# A Minibinder Against a Putative Sugar Phosphate Isomerase/Epimerase

Target sequence: MSAAVTDKPMIATCLNGAPLQAADGRSMTKADPSDWAKVFTAIAGAGFHYAELSDAWIRPADMTPARRHELVETAHGCGVELPSLHVQRASVIQPGIGQNNLAYAHASIDAAAEMGMKVFSTGLHQPLNSSQRKAFWFWLGQGPVDPPDDPERWQTAVRRIRELGQHANDAGMVMSLEMYEDTYLGRADSAVRFVSEVGLPNVGLNPDVGNLVRLHRRIDDWRETYRKTLPYAVYWHLKNYQRDEAPDGSWHVAIPTTLRDGIIDYRWAVHYAQSCGYQGMFICEHYGGDVLSVCAHNAEYLQKLLSRP

Starting binder sequence: MTEEEKRKEVKEVLESLIELIYFALDRKSYPVQKKLKAIEKEAEALLDSGKYTTPEAIARIKAWIKRVLELKRE

Predicted starting complex, target first:
Amino acid sequence: MSAAVTDKPMIATCLNGAPLQAADGRSMTKADPSDWAKVFTAIAGAGFHYAELSDAWIRPADMTPARRHELVETAHGCGVELPSLHVQRASVIQPGIGQNNLAYAHASIDAAAEMGMKVFSTGLHQPLNSSQRKAFWFWLGQGPVDPPDDPERWQTAVRRIRELGQHANDAGMVMSLEMYEDTYLGRADSAVRFVSEVGLPNVGLNPDVGNLVRLHRRIDDWRETYRKTLPYAVYWHLKNYQRDEAPDGSWHVAIPTTLRDGIIDYRWAVHYAQSCGYQGMFICEHYGGDVLSVCAHNAEYLQKLLSRP
Amino acid sequence: MTEEEKRKEVKEVLESLIELIYFALDRKSYPVQKKLKAIEKEAEALLDSGKYTTPEAIARIKAWIKRVLELKRE
Repeated sequence: MSAAVTDKPMIATCLNGAPLQAADGRSMTKADPSDWAKVFTAIAGAGFHYAELSDAWIRPADMTPARRHELVETAHGCGVELPSLHVQRASVIQPGIGQNNLAYAHASIDAAAEMGMKVFSTGLHQPLNSSQRKAFWFWLGQGPVDPPDDPERWQTAVRRIRELGQHANDAGMVMSLEMYEDTYLGRADSAVRFVSEVGLPNVGLNPDVGNLVRLHRRIDDWRETYRKTLPYAVYWHLKNYQRDEAPDGSWHVAIPTTLRDGIIDYRWAVHYAQSCGYQGMFICEHYGGDVLSVCAHNAEYLQKLLSRP
Repeated sequence: MTEEEKRKEVKEVLESLIELIYFALDRKSYPVQKKLKAIEKEAEALLDSGKYTTPEAIARIKAWIKRVLELKRE
């Protein structure tokens, strides 16, 4: 089950690049509405009516109901709607922490439901390690790897995600699973098998293929990955990379760029998603530089693609 | 569970804790960052020492996870 399509596509910006602390040094979760309004005003000024709320920015599970309402009212007062919550890097199978992350995900679903959200988005990726945080781009460092030959770990992930999916369904929400390198959601066949084993109509993929093509190593074909995974999509992060490699395969490089200018042909990908009946949100995402400006540029391009017959 | 399997499991948990701290640091106020950095320093020292499979070390790791998760809510 995916979010219903409106006459206008729901195009949102990510919050990558938003300030993580209020002017006085408090976390954004503890900040005043005026601190939030600065971010939402910038989003609206860039031309967005929708934003993906990210727990990297604000953790709704840690707020009172009154604070959650205040956040929503502040966003709405700036012309921004918050239809989705993305909980990232809190894998339910993170060693030693997975059960705490499961509890946090349940609390986040409750918070999102109270805030009137339609999508709860998450995945199996874990926090960045020290080598990734020290690298020029975090994806240059080797992050955690879900063990491919551990059926008990796989089944635990499936069961815990199904539990969350049932909770999201009871709360009237769609649950999205982000494709991400080296997780059980890291390659097309594995991601499709995973979501199929979860087996809930409100649980589908976020086929964030940009996560896969940025890797400085051999990658799967992006078109084939989309061909296999967009039929299961309920939510969609869109980003792109320029990519090059040595003829002998001795090096690979990828650099963030606009949707128009990267290795992924979004003219094809958007057309294919439409042919699959995709009716979910489109989330403009970017890393580096002026993230919001690039996301705005991407939204304009995406609007052109979605307006074509 | 063999001693080698236990050692691998505890190492994974300790590394997981250190990753959690690194991810949280830049999202928190300076006083909270300071508390997280103190735990990070101790956890990294424990990892580097190799002496993390004792009951005392395991108890410390579990206490640190609990404390880091509390700090993430501040």

The target was a putative sugar phosphate isomerase/epimerase from Actinomycetes, and the site consisted mostly of loops. The 74-residue binder laid helix 1 across target residues Q94 to I97 and a second target stretch from P127 to R133. The loop after that helix reached target Q21, while helix 3 lay against target D62, I97 and N100.

All structures and binding changes described here were computed, and none was measured. Each design carried one swap in the binder and was compared with the reference, meaning the best design up to that point.

## The contact faces of helices 3 and 1

The first design changed R to F at position 73, which, per the model, probably impaired recognition of the target severely. Near the end of helix 3, R73 had packed against target D62, whereas F73 lay against target R59. A positive, flexible side chain plausibly suited the acidic aspartate, and a ring against arginine appeared to be a poor substitute. The starting design remained the reference.

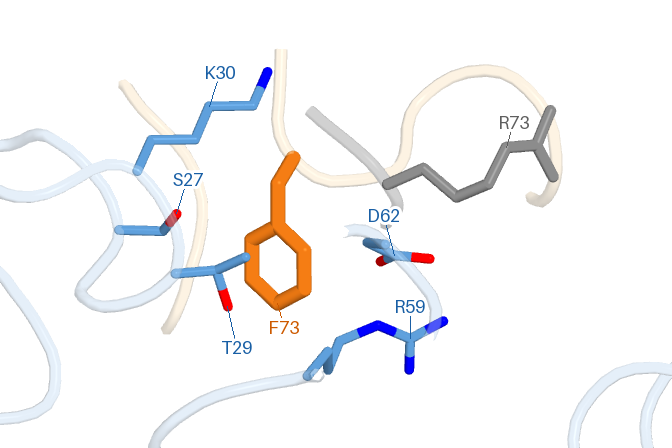
R to F at position 73, with the old side chain in gray, the new one in orange, and target residues including R59 and D62 in blue. Each close-up shows one of several predicted models, with close polar atoms joined by dashes; the text counts only contacts that most of the models share.

The variant with V to L at position 13 was predicted to be a much weaker binder than the reference. From helix 1, V13 had rested on target P95 and G96, but L13 touched only G96. Binder S16 also stopped packing against target P95, and binder E12 lost its salt bridge to target R153. New contacts from binder E19 to target P127 and L128, and from the backbone of binder D26 to target Q21, did not compensate. The longer leucine may have shifted the helix on the target loop, and V13 stayed.

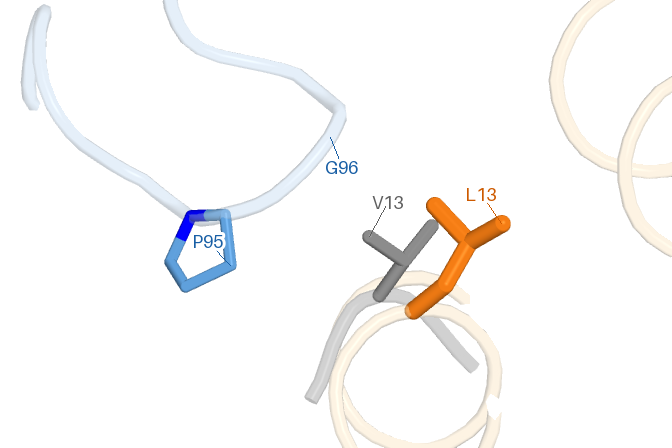
V to L at position 13, beside target P95 and G96.

When the binder took on S to M at position 16, its predicted engagement with the target was greatly impaired. S16, also in helix 1, had hydrogen-bonded to target Q94 and to the backbone of target P95 while packing against that proline. The methionine variant could not be placed reliably on the target, so its contacts were unknown. Losing the hydroxyl and adding bulk at such a close approach were both plausible causes. S16 was kept.

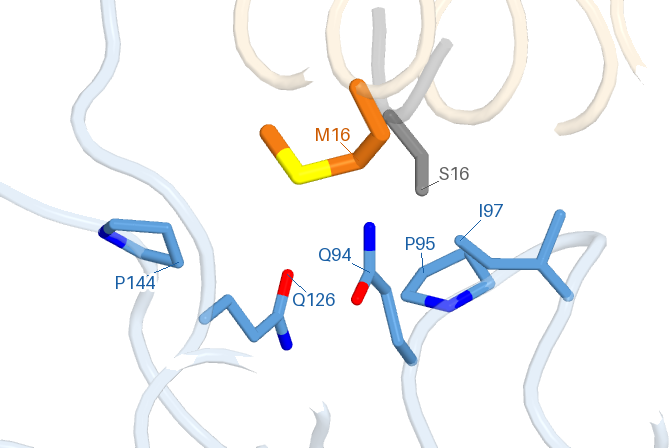
S to M at position 16, with target Q94, P95 and I97.

## The loop after helix 1

Swapping K to A at position 28 was predicted to leave the binder far better able to bind the target. Both residues hydrogen-bonded to target Q21 through the backbone, so that interaction did not need the lysine side chain. The differences lay among the neighbors: the backbone of binder D26 gained a hydrogen bond to target Q21, binder S29 settled against target R26, and binder Y30 met target G25. Removing a long, positive side chain may have let this whole segment approach the target loop more closely. The A28 design became the reference.

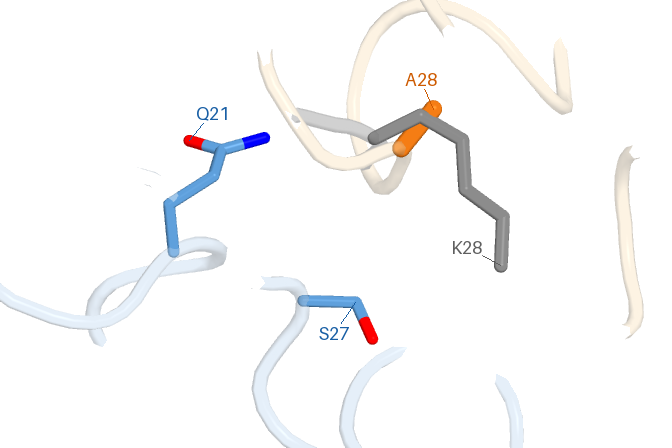
K to A at position 28, with target Q21 and S27.

In terms of predicted binding, S to Y at position 29 was a step backward from the reference. The serine had lain against target R26, while the tyrosine packed against target G25. Binder Y30 lost its own contact with that glycine, and binder D26 lost its backbone hydrogen bond to target Q21. The ring seemed to gain its contact at its neighbors' expense, and the swap was dropped.

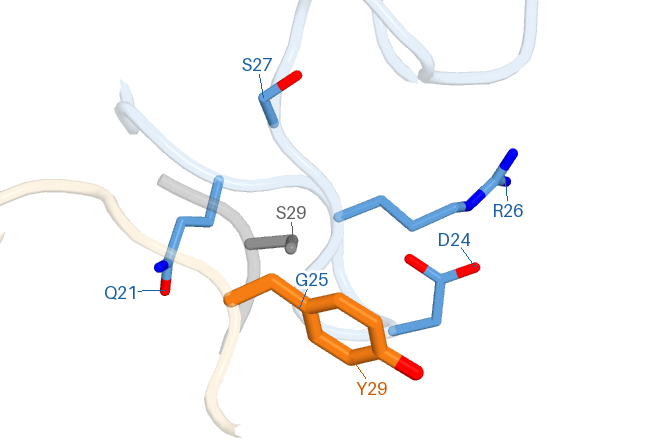
S to Y at position 29, with target Q21, G25 and R26.

With S to T at position 29, the binder was expected to bind much less tightly. T29 gave up the packing against target R26 and only grazed target Q21 and G25. The same contacts of binder D26 and Y30 disappeared, and binder V13 came away from target P95. Threonine keeps a hydroxyl but adds a methyl branch next to the backbone. Together, the two swaps suggested that this position had little room, especially near the main chain. S29 remained.

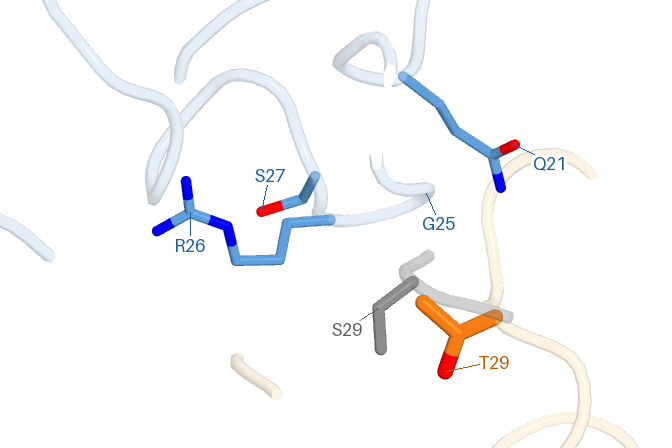
S to T at position 29, with target Q21, G25, R26 and S27.

## Helix 1 beside target N129

According to the model, E to K at position 19 probably did great harm to recognition of the target. E19 had packed against target N129, and the lysine variant yielded no trustworthy bound arrangement to compare with it. The swap kept a long side chain and reversed its charge, which might have been unfavorable near a target stretch bearing R133, but no contacts could confirm this. The reference was unchanged.

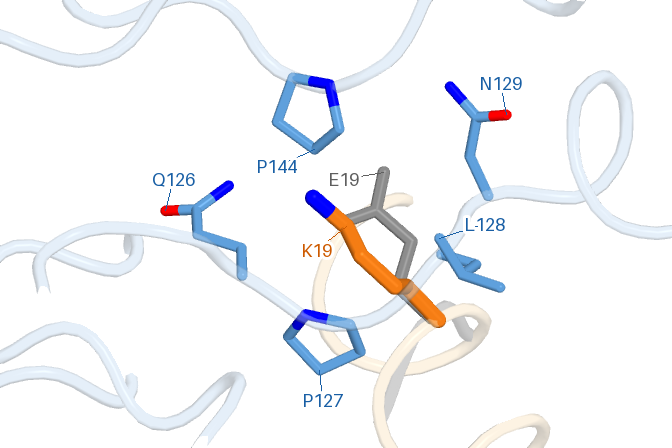
E to K at position 19, laid onto the earlier design's pose, with target P127, L128 and N129.

The design with E to S at position 19 was computed to be a stronger binder than the reference. In place of the glutamate's contact with target N129, S19 packed against target P127 and L128 and hydrogen-bonded to the backbone of the latter. A short polar side chain apparently fitted this loop better than either long, charged one.

The surrounding contacts shifted too. Target R133 gained a salt bridge from binder E15 and packing from binder I18. Binder Y22 traded target S130 for target L128 and lost its backbone hydrogen bond to target R133, while binder F23 left target P127. This design, carrying A28 and S19, became the reference.

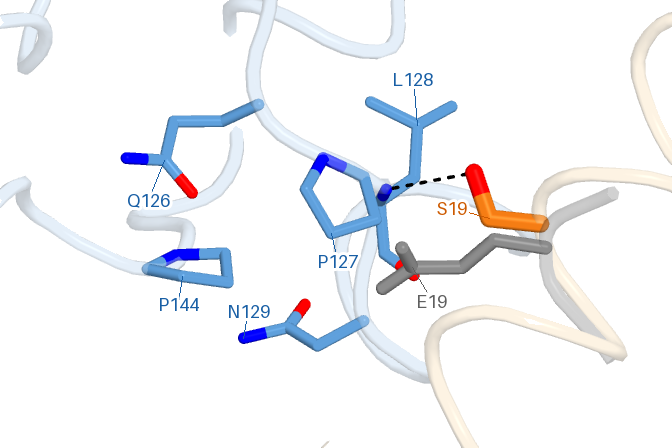
E to S at position 19, with target P127, L128 and N129.

## The C-terminal end and the turn into helix 2

When the binder took on E to W at position 74, its modelled engagement with the target was preserved. This terminal residue only brushed target K30, whether as glutamate or as tryptophan. A large ring usually helps when it can be buried, and it apparently found no such place here. E74 was retained.

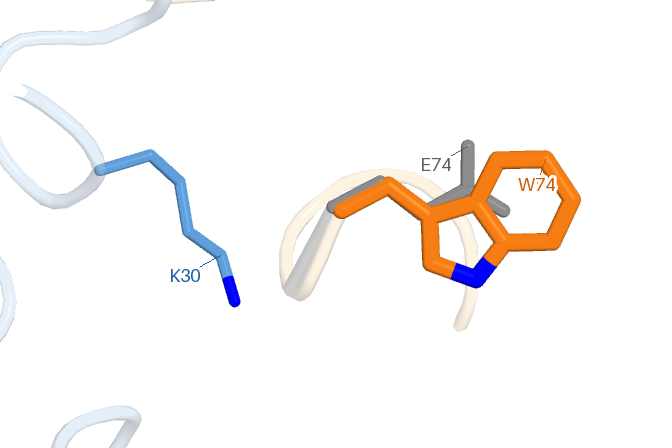
E to W at position 74, near target K30.

Changing Y to R at position 30 was predicted to leave the binder about as able to bind the target. At the start of helix 2, Y30 had packed against target Q21 and G25 and shared a backbone-to-backbone hydrogen bond with that glycine. R30 made only glancing contact with target D24 and G25. The contacts did not explain why this loss cost so little. The reference kept Y30.

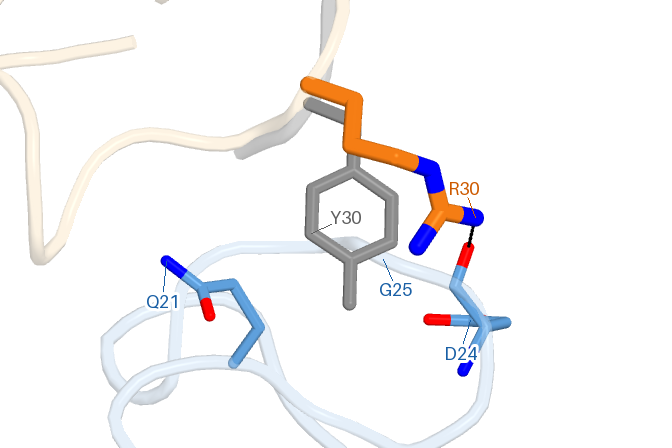
Y to R at position 30, with target Q21, D24 and G25.

For computed binding, L to I at position 25 was neither a gain nor a loss. Late in helix 1, neither residue made lasting contact with the target, so moving the side chain's branch presumably left the interface undisturbed. L25 stayed.

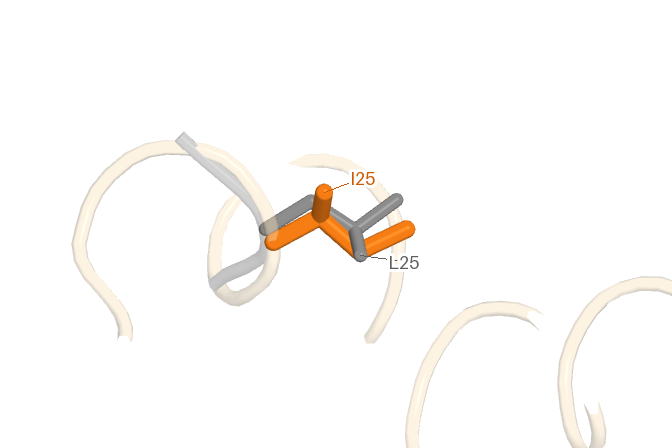
L to I at position 25, with no target residue close enough to be drawn.

With R to K at position 73, the binder was expected to bind about as tightly. Lysine packed against target D62 as arginine had. Set beside the phenylalanine result, this suggested that a long, positive side chain mattered more than arginine's particular guanidinium group. R73 remained in the reference.

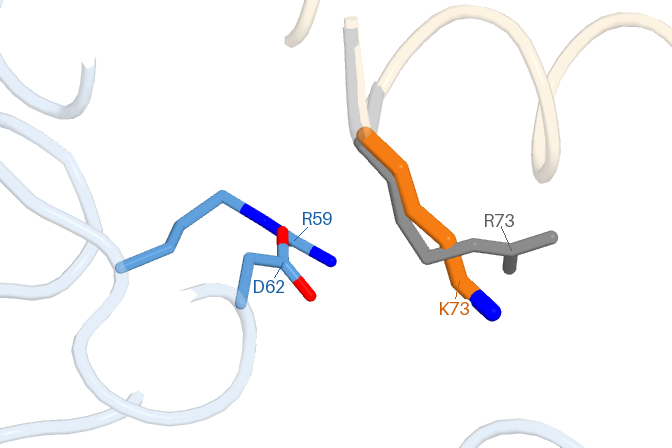
R to K at position 73, with target R59 and D62.

Per the model, E to I at position 74 probably left recognition of the target intact. The glutamate had skimmed target K30, and the isoleucine did no more than skim target S27 and K30. Binder R27 gained packing against target R59 without evident benefit. Like tryptophan, isoleucine seemed too peripheral to matter and was not adopted.

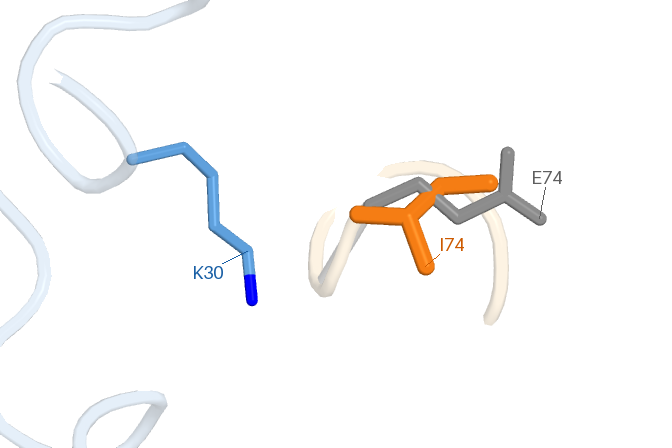
E to I at position 74, near target K30.

## Helix 1 facing target R133

The variant with I to L at position 18 was essentially no different from the reference in predicted binding. Both isomers packed against target R133, suggesting that either shape supplied enough nonpolar surface. Binder R27 added a hydrogen bond to target T29 and packing against target R59, a reminder that extra contacts need not improve a prediction. I18 was kept.

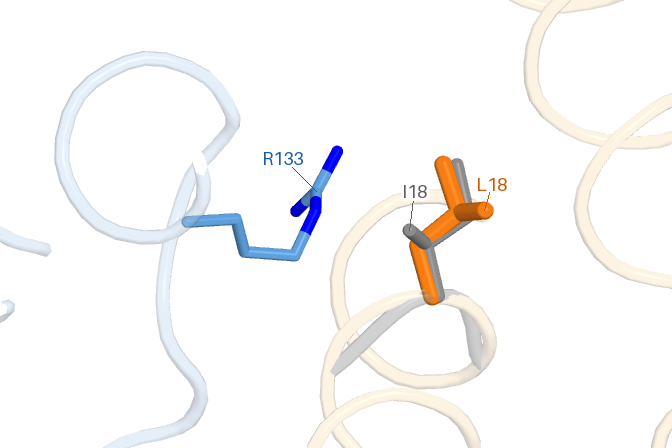
I to L at position 18, beside target R133.

When the binder took on E to D at position 15, its predicted engagement with the target was preserved. The shorter aspartate lost the packing against target N129 but held the salt bridge to target R133. The negative charge therefore seemed more relevant than the side chain's reach. E15 stayed.

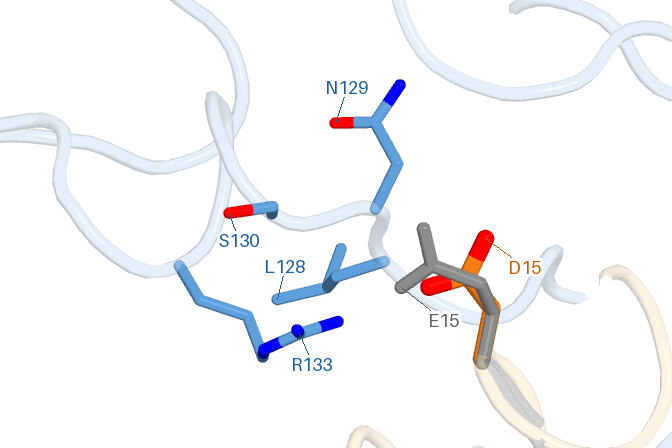
E to D at position 15, with target N129 and R133.

## The whole interface

The best design overall carried K to A at position 28 and E to S at position 19, and was predicted to bind far better than the starting design.

Final binder sequence: MTEEEKRKEVKEVLESLISLIYFALDRASYPVQKKLKAIEKEAEALLDSGKYTTPEAIARIKAWIKRVLELKRE

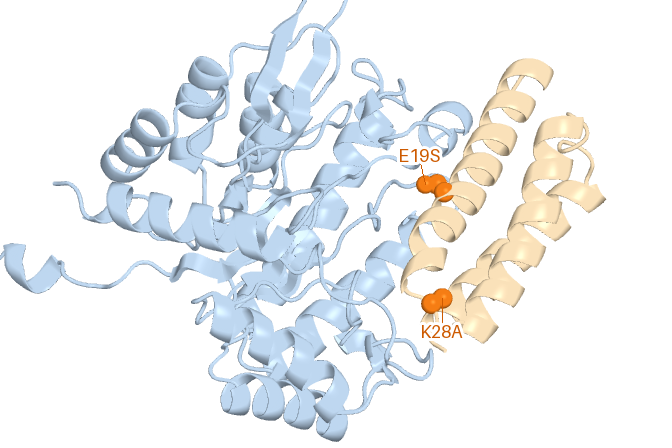
The final complex, with the target in pale blue, the binder in pale orange, and the changed binder side chains S19 and A28 as orange spheres.

The predictions favored small side chains where the binder ran close to the target's loops. On helix 1, these were a compact V13 against target P95 and G96, and serines at 16 and 19 that hydrogen-bonded to the target backbone. In the following loop, A28 and an unbranched S29 suited the surface around target Q21, G25 and R26. The favored designs also matched charges, with an acidic residue at 15 facing target R133 and arginine or lysine at 73 beside target D62.

The swaps tried at binder positions 18, 25, 30 and 74 made little predicted difference. The changes to avoid, by these predictions, were added bulk at 13, 16 or 29, lysine at 19 or 28, and phenylalanine at 73.